A tyrosine stands out from a helix of our target, an archaeal HEPN domain-containing protein, and a methionine lies one turn along. The binder facing them is a 113-residue nanobody. Every structure and binding effect here comes from a model, and experiments might tell a different story.

Target sequence: MAEIMDFEKCKREHFKKVEPDFDKIKSIIKVAEIRLKAIMQIQKDDETTSIIVEGYYEIIKELLVALLLKNSLKSDNHECLISYFKHNHKNYEYECMIIHQLKNIRNRINYEGILVKMPYLTANEPEFNHIINVLKDLIKVY

Starting nanobody: DVQLQASGGGSVQAGGSLRLSCVASQNINSDYTVGWYRQVPGSQRERVALIFDDGTHYAGSVEGRFTISRDNAKNSIYLQMNNLKPEDSAVYYCRADFAGVYWGQGTQVTVSS

A model of the two together, with the target as the first chain:
């Protein structure tokens, strides 16, 4: 499994400077909230767990995109989104480890067809929701 | 499913050391987040130490005193507990987590003053 990409490499190769678009940031947050509501309505069982887990990853990934955009940056590299969060918010290193594990599980679903069991979701869902709240708070500055 | 067997608990005086072991019934490679939790009666299990693929995490109450390690060749997870305190008394559970969550049966640690 790949390590989180080095921040300096991400800065050289995978970040682009962009103008902040606060209407787009607000839209990303609103869509993330709609997606979260939708996955919370899915009946949890062994058949739906992978969809829910992938849904959590997509929500978190888009909130990381919004976090970079708030800071005038864009990246299409998932590792570099996590590396940015880790580098700029060092008190959330534990949360970054969880996001990285979630990314790796989502990738294993796509590449290797692993089955995600309901105990994984049950055990980790509180952390995913915590991370979502942390990211939303960091994006909403006033 | 992965079966986990924890051992190494026991009674020790404050300031002492214990080493916990946890053996898995099948390969628990680096994809698994592994670690130790503990529980006193009437409380929820709390994290003690975890190994992720990209780092380790310790609860603040044990940092500097406990060291977690893994030996993937032996399908084993260890917790070295030094400078034990009465508040470390608990049932210790090992856990392995990769697209599923598996728990050991627990091993009792009792630290007397």
């Amino acid at each position: 499994m790949a390590e989180i990409m080095d921040f300096e490499k991400c800065k050289r190769e995978h970040f682009k400077k962009v103008e902040p678009d606060f209407d787009k940031i607000k839209s990303i947050i609103k869509v993330a909230e709609i997606r979260l509501k939708a996955i919370m309505q899915i009946q949890k069982d062994d058949e739906t767990t992978s969809i829910i887990v992938e849904g959590y990853y997509e929500i978190i990934k888009e909130l990381l995109v919004a976090l970079l955009l708030k800071n005038s940056l864009k990246s299409d590299n998932h590792e570099c989104l996590i590396s940015y969060f880790k580098h700029n918010h060092k008190n959330y290193e534990y949360e970054c480890m969880i996001i990285h594990q979630l990314k790796n599980i989502r990738n294993r679903i796509n590449y290797e067809g692993i089955l995600v069991k309901m105990p994984y979701l049950t055990a980790n869902e509180p952390e995913f929701n915590h991370i979502i709240n942390v990211l939303k708070d960091l994006i909403k500055v006033y | 499913d992965v079966q986990l067997q924890a051992s190494g608990g026991g009674s020790v005086q404050a300031g002492g050391s214990l080493r916990l072991s946890c053996v898995a019934s099948q390969n628990i490679n680096s994809d698994y987040t592994v670690g130790w939790y503990r529980q006193v009666p009437g409380s929820q299990r709390e994290r003690v130490a975890l190994i992720f693929d990209d780092g380790t995490h310790y609860a603040g109450s044990v940092e500097g005193r406990f060291t977690i390690s893994r030996d993937n060749a032996k399908n084993s997870i260890y917790l070295q507990m030094n400078n034990l305190k009465p508040e470390d008394s608990a049932v210790y559970y090992c856990r392995a987590d990769f697209a599923g969550v598996y728990w050991g049966q627990g091993t009792q640690v009792t630290v007397s003053s």

Numbering runs sequentially along each chain, without an antibody scheme. At the start, the binder's CDR2 loop lies against the helix carrying that tyrosine, Tyr94, along with Met97 and Gln101. CDR1 reaches target Gln101 and Arg108, while CDR3 meets the Ile114 to Lys117 loop and the helix after it. Each candidate is made from, and compared with, the best design so far, called the template.

## Candidate 1: an acid in CDR3

Q: What does V101D do?

A: It is predicted to be severely damaging. Binder Val101 rests against target Pro119, whereas with aspartate the model finds no reliable way to dock the nanobody. A carboxylate is costly to strip of water, and a proline ring probably offers nothing in return. The template stands.

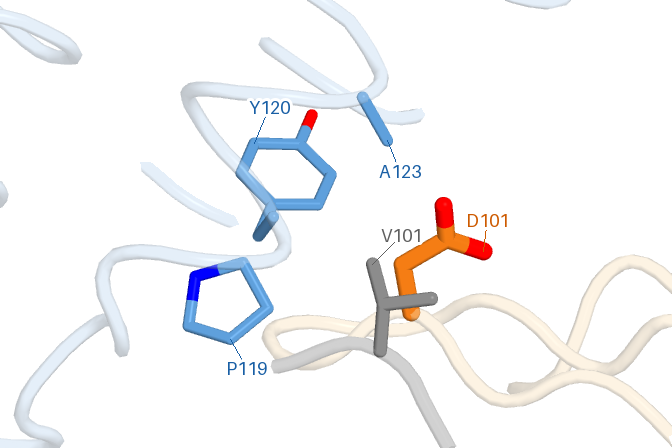
V101D beside target Pro119, Tyr120 and Ala123, with the old side chain gray, the new one orange and target residues blue. Throughout, dashed lines are the polar contacts of just the one model drawn; only those that persist from model to model count as bonds in the text.

## Candidate 2: a hydroxyl in CDR3

Q: How does G100S fare?

A: The calculation favors it. Binder Gly100 only grazes target Lys117 and Tyr120, while serine settles against Lys117. The added contact, and perhaps a less flexible loop, seem to outweigh the loss of the hydrogen bond from binder Tyr102 to that lysine. Ser100 joins the template.

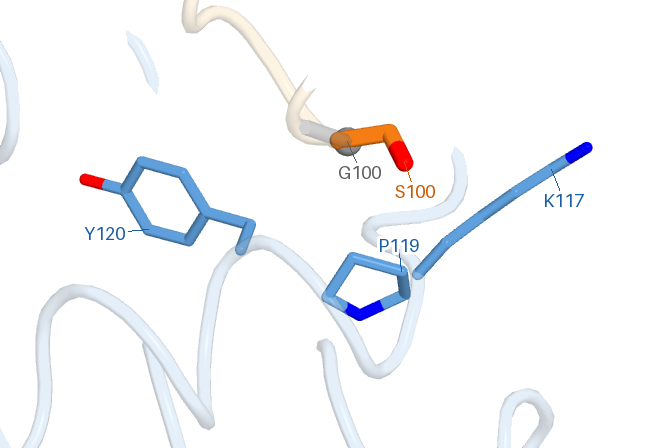
G100S with target Lys117, Pro119 and Tyr120.

## Candidate 3: two alanines

Q: What follows from D31A+S100A?

A: By the model, this candidate is less likely to bind. In CDR1, Asp31 makes a salt bridge to target Arg108 and a backbone hydrogen bond to Gln101, but Ala31 holds no lasting contact. Ala100 touches target Pro119 instead of Lys117.

The whole nanobody shifts. Its Tyr32 takes over the bond to Gln101 and leans on Ile105 and Arg108, while its Leu50 leaves Tyr94 and Met97 and its Phe52 leaves His100. Losing the charge pair is a plausible cause, though the two mutations cannot be separated. Neither is kept.

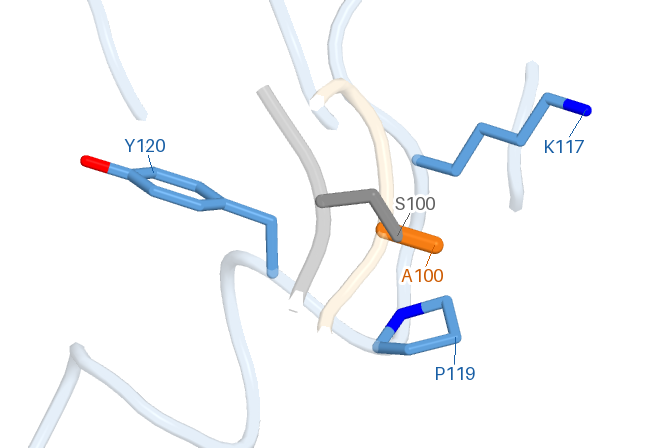
S100A with target Lys117, Pro119 and Tyr120.

## Candidate 4: a longer side chain in CDR3

Q: What is the effect of A99L?

A: The mutation is predicted to be advantageous. Binder Ala99 touches target Val116, whereas leucine reaches Ile105 and Ile114 and retains the backbone-to-backbone hydrogen bond with Lys117. Neighboring binder Phe98 gives up its contact with Ile114. Leucine probably covers this pair of nonpolar side chains more fully, and it is carried forward.

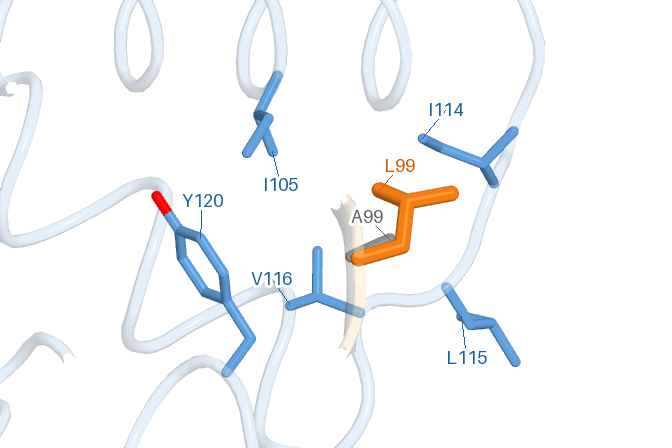
A99L among target Ile105, Ile114, Leu115, Val116 and Tyr120.

## Candidate 5: ring to chain in CDR2

Q: What happens with F52M?

A: The calculation strongly disfavors it. Binder Phe52 lies across target Met97, His100 and Gln101, but methionine keeps only Met97 of these and turns to Tyr94. Binder Asp54 gains contact with target Ile4, while Phe98 loses Ile105. Both side chains are hydrophobic, so the broad, rigid shape of the ring is probably what matters. Phe52 stays.

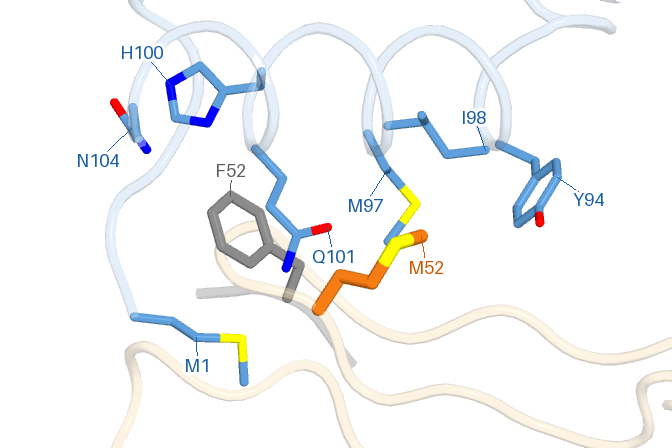
F52M with target residues including Tyr94, Met97, His100 and Gln101.

## Candidate 6: aspartate in a new setting

Q: How does V101D behave now that the template has Ser100 and Leu99?

A: Again the model makes binding far less likely. Binder Val101 now sits against target Ala123, and the aspartate variant once more has no dependable docked position. A methyl group is presumably no better a partner for a charge than proline is. Valine remains.

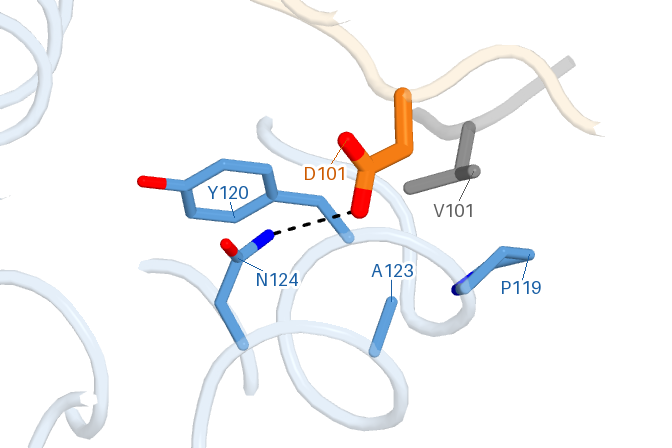
V101D near target Pro119, Tyr120, Ala123 and Asn124.

## Candidate 7: two leucines turn polar

Q: What comes of L50S+L99D?

A: The pair is predicted to be tolerated, with no real gain or loss. In CDR2, Leu50 presses on target Tyr94 and Met97, which serine hardly reaches. Asp99 loses Ile105 and Ile114 but preserves the backbone bond to Lys117.

Meanwhile, binder Phe98 returns to Ile114, and binder Asp1 forms a salt bridge with Lys117. These gains may offset the lost packing, which suggests that neither leucine is indispensable. The template is unchanged.

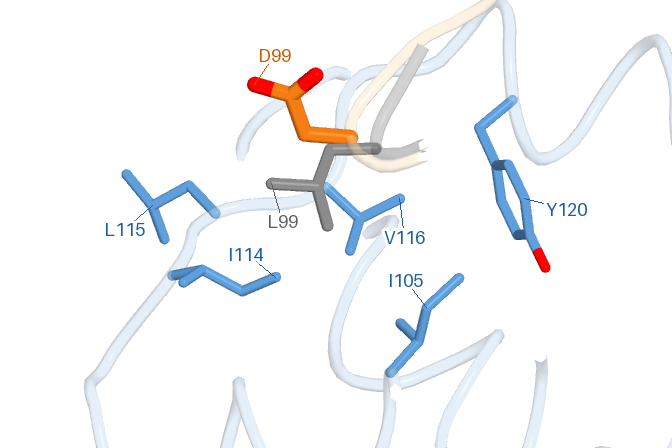
L99D among target Ile105, Ile114, Leu115, Val116 and Tyr120.

## Candidate 8: an amide in CDR3

Q: Where does V101N lead?

A: It is heavily disfavored by the calculation. Valine's contact with target Ala123 gives way to a complex the model cannot place with confidence. Asparagine is neutral, so charge alone cannot account for the aspartate results. This position appears to reject small polar side chains more generally, and the mutation is dropped.

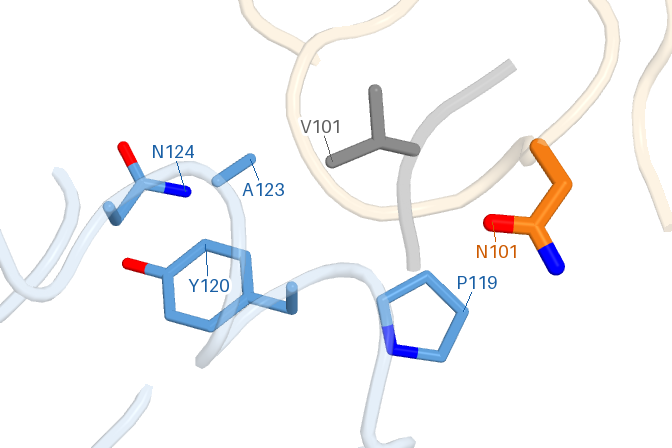
V101N laid onto the template's pose, near target Pro119, Tyr120, Ala123 and Asn124.

## Candidate 9: proline in CDR2

Q: What does the model make of D54P?

A: It predicts serious damage. Binder Asp54 sits close to the like charge of target Glu3. Proline removes that repulsion and rests against Glu3, and binder Asp1 gains a salt bridge to Lys117. These contacts do not explain the result. Proline restricts the backbone and lacks an amide hydrogen, so it may distort the CDR2 turn. Asp54 is retained.

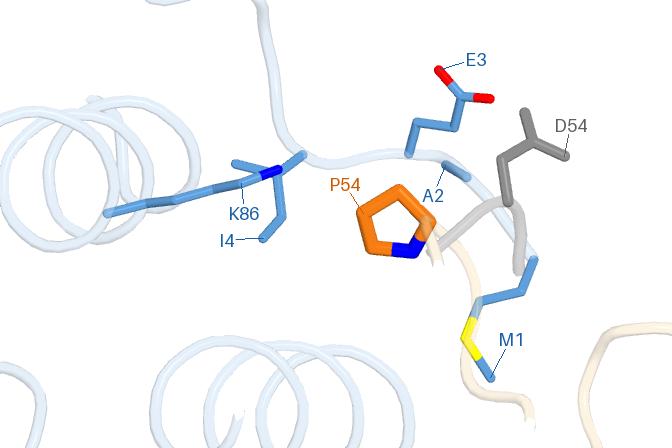
D54P beside target Met1, Ala2, Glu3, Ile4 and Lys86.

## Candidate 10: methionine in CDR2

Q: How does G55M compare with the template?

A: This candidate is more likely to bind, by the model. Binder Gly55 only brushes target Met97, while methionine extends to Ile4, Lys86, Cys96, Met97 and His100. A flexible, nonpolar chain seems well suited to filling the space that glycine leaves between these residues. Met55 enters the template.

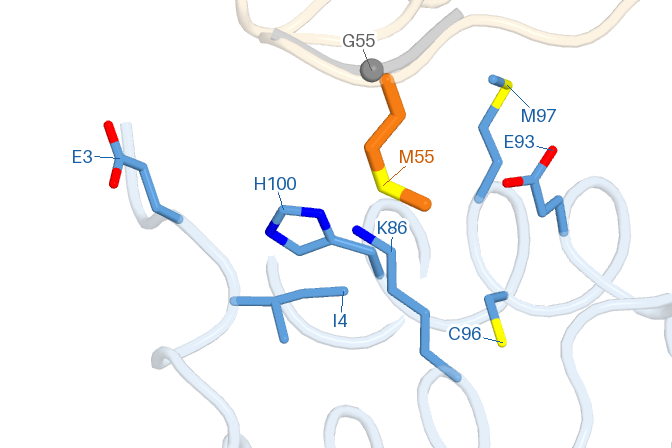
G55M with target residues including Ile4, Lys86, Cys96, Met97 and His100.

## Candidate 11: an amide in CDR1

Q: What about S30N?

A: The calculation is indifferent to it. Serine and asparagine alike just skim target Met1, and binder Met55 loses contact with Lys86 at no evident cost. Position 30 lies at the rim, where one small polar residue probably serves as well as another. The template keeps serine.

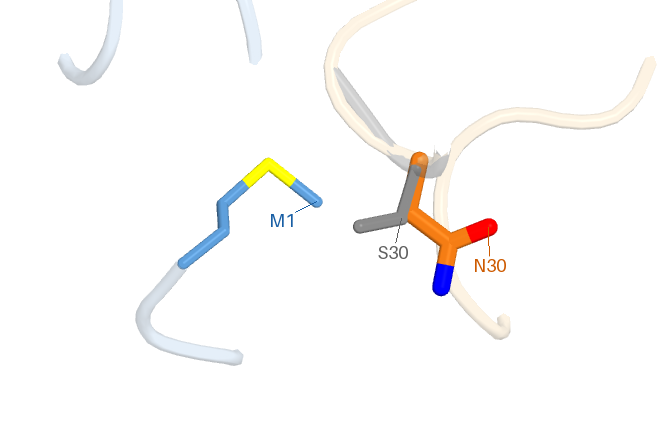
S30N near target Met1.

## Candidate 12: an aromatic in CDR3

Q: What results from V101Y?

A: Binding becomes much less likely, by the model. In this template, binder Val101 only lightly touches target Pro119, Tyr120 and Ala123. Tyrosine packs against Pro119 and Ala123, and binder Asp53 gains a contact with Glu3 and a hydrogen bond to His100.

The extra contacts leave the outcome unexplained. Taken with aspartate and asparagine, tyrosine suggests a need for a compact nonpolar residue, perhaps to support the shape of CDR3. Valine stays.

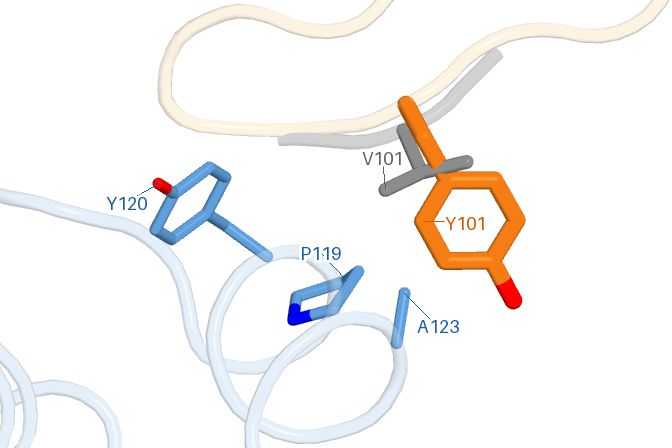
V101Y beside target Pro119, Tyr120 and Ala123.

## Candidate 13: a larger ring in CDR2

Q: What does H57W bring?

A: It is predicted to be tolerated, leaving matters about where they are. Binder His57 leans on target Tyr94, and tryptophan adds Glu93 to that contact. There is apparently room for the larger ring but little reward for it, so it is not adopted.

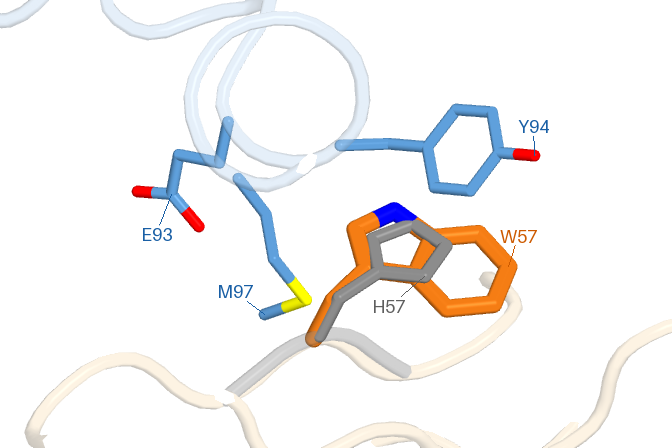
H57W with target Glu93, Tyr94 and Met97.

## Candidate 14: one shorter, one longer

Q: How does L50V+S100R turn out?

A: The calculation disfavors the pair by a wide margin. Binder Val50 still meets target Tyr94 and Met97, and Arg100 still meets Lys117. Binder Leu99 gains Val116, while framework Arg47 loses its hydrogen bond to Tyr94.

Placing arginine against a lysine may cause repulsion, and the earlier tolerance of Ser50 also casts suspicion on Arg100. Neither mutation is tested alone, however, so the cause remains open. Both are discarded.

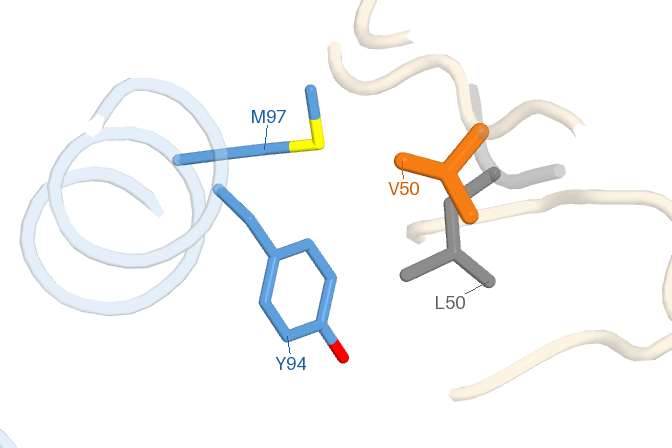
L50V against target Tyr94 and Met97.

## Candidate 15: two branched side chains

Q: What is the verdict on T33I+H57V?

A: Together they are predicted to be advantageous. In CDR1, Thr33 hydrogen-bonds to target Gln101, and isoleucine trades that bond for packing against Met97 and Gln101. Val57 touches Glu93 and Met97 in addition to the Tyr94 that histidine reaches.

Binder Arg47 loses its hydrogen bond to Tyr94, and Met55 loses Lys86 and His100. Fuller nonpolar cover of Met97 may outweigh these losses, though the credit cannot be divided between the mutations. Both are kept.

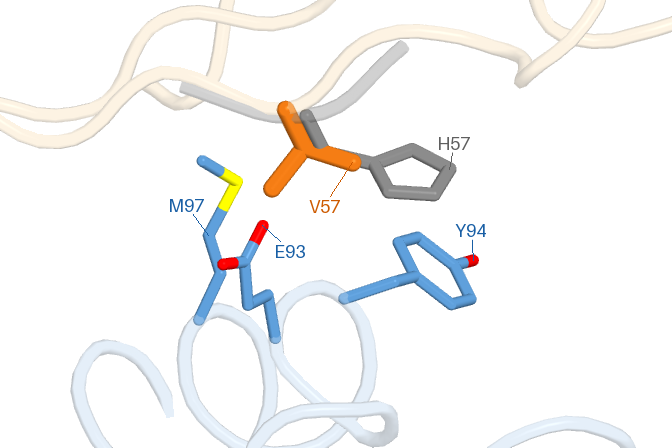
H57V with target Glu93, Tyr94 and Met97.

## The resulting design

The best design overall carries T33I+G55M+H57V+A99L+S100 in place of the starting residues, the serine coming from G100S. The calculation favors it greatly over the starting nanobody and models its interface with confidence.

Final sequence: DVQLQASGGGSVQAGGSLRLSCVASQNINSDYIVGWYRQVPGSQRERVALIFDDMTVYAGSVEGRFTISRDNAKNSIYLQMNNLKPEDSAVYYCRADFLSVYWGQGTQVTVSS

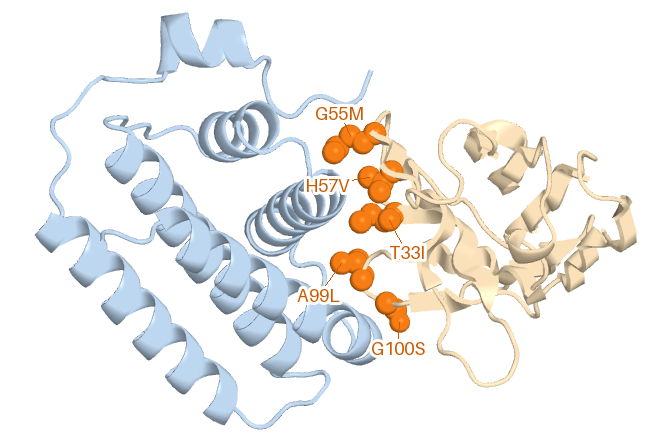
The final complex, with the target pale blue, the binder pale orange and side chains that differ from the start as orange spheres.

## What this target wants

The predictions favor nonpolar cover for target Tyr94 and Met97. Binder Ile33, Leu50, Phe52, Met55 and Val57 all converge on Met97, with an aromatic ring preferred at 52 and a long, flexible chain preferred over glycine at 55.

In CDR3, they favor leucine over alanine at 99, facing target Ile105 and Ile114, and serine at 100 beside Lys117. The backbone bond from position 99 to Lys117 persists with every side chain tried there. The final model also retains polar links from binder Asp31 to Arg108, Asp1 to Lys117 and Asp97 to Asn124, although none is tested alone.

The calculations argue against polar or bulky replacements for binder Val101, methionine at 52, proline at 54, and the pairs D31A+S100A and L50V+S100R. Added contacts alone do not guarantee a better prediction.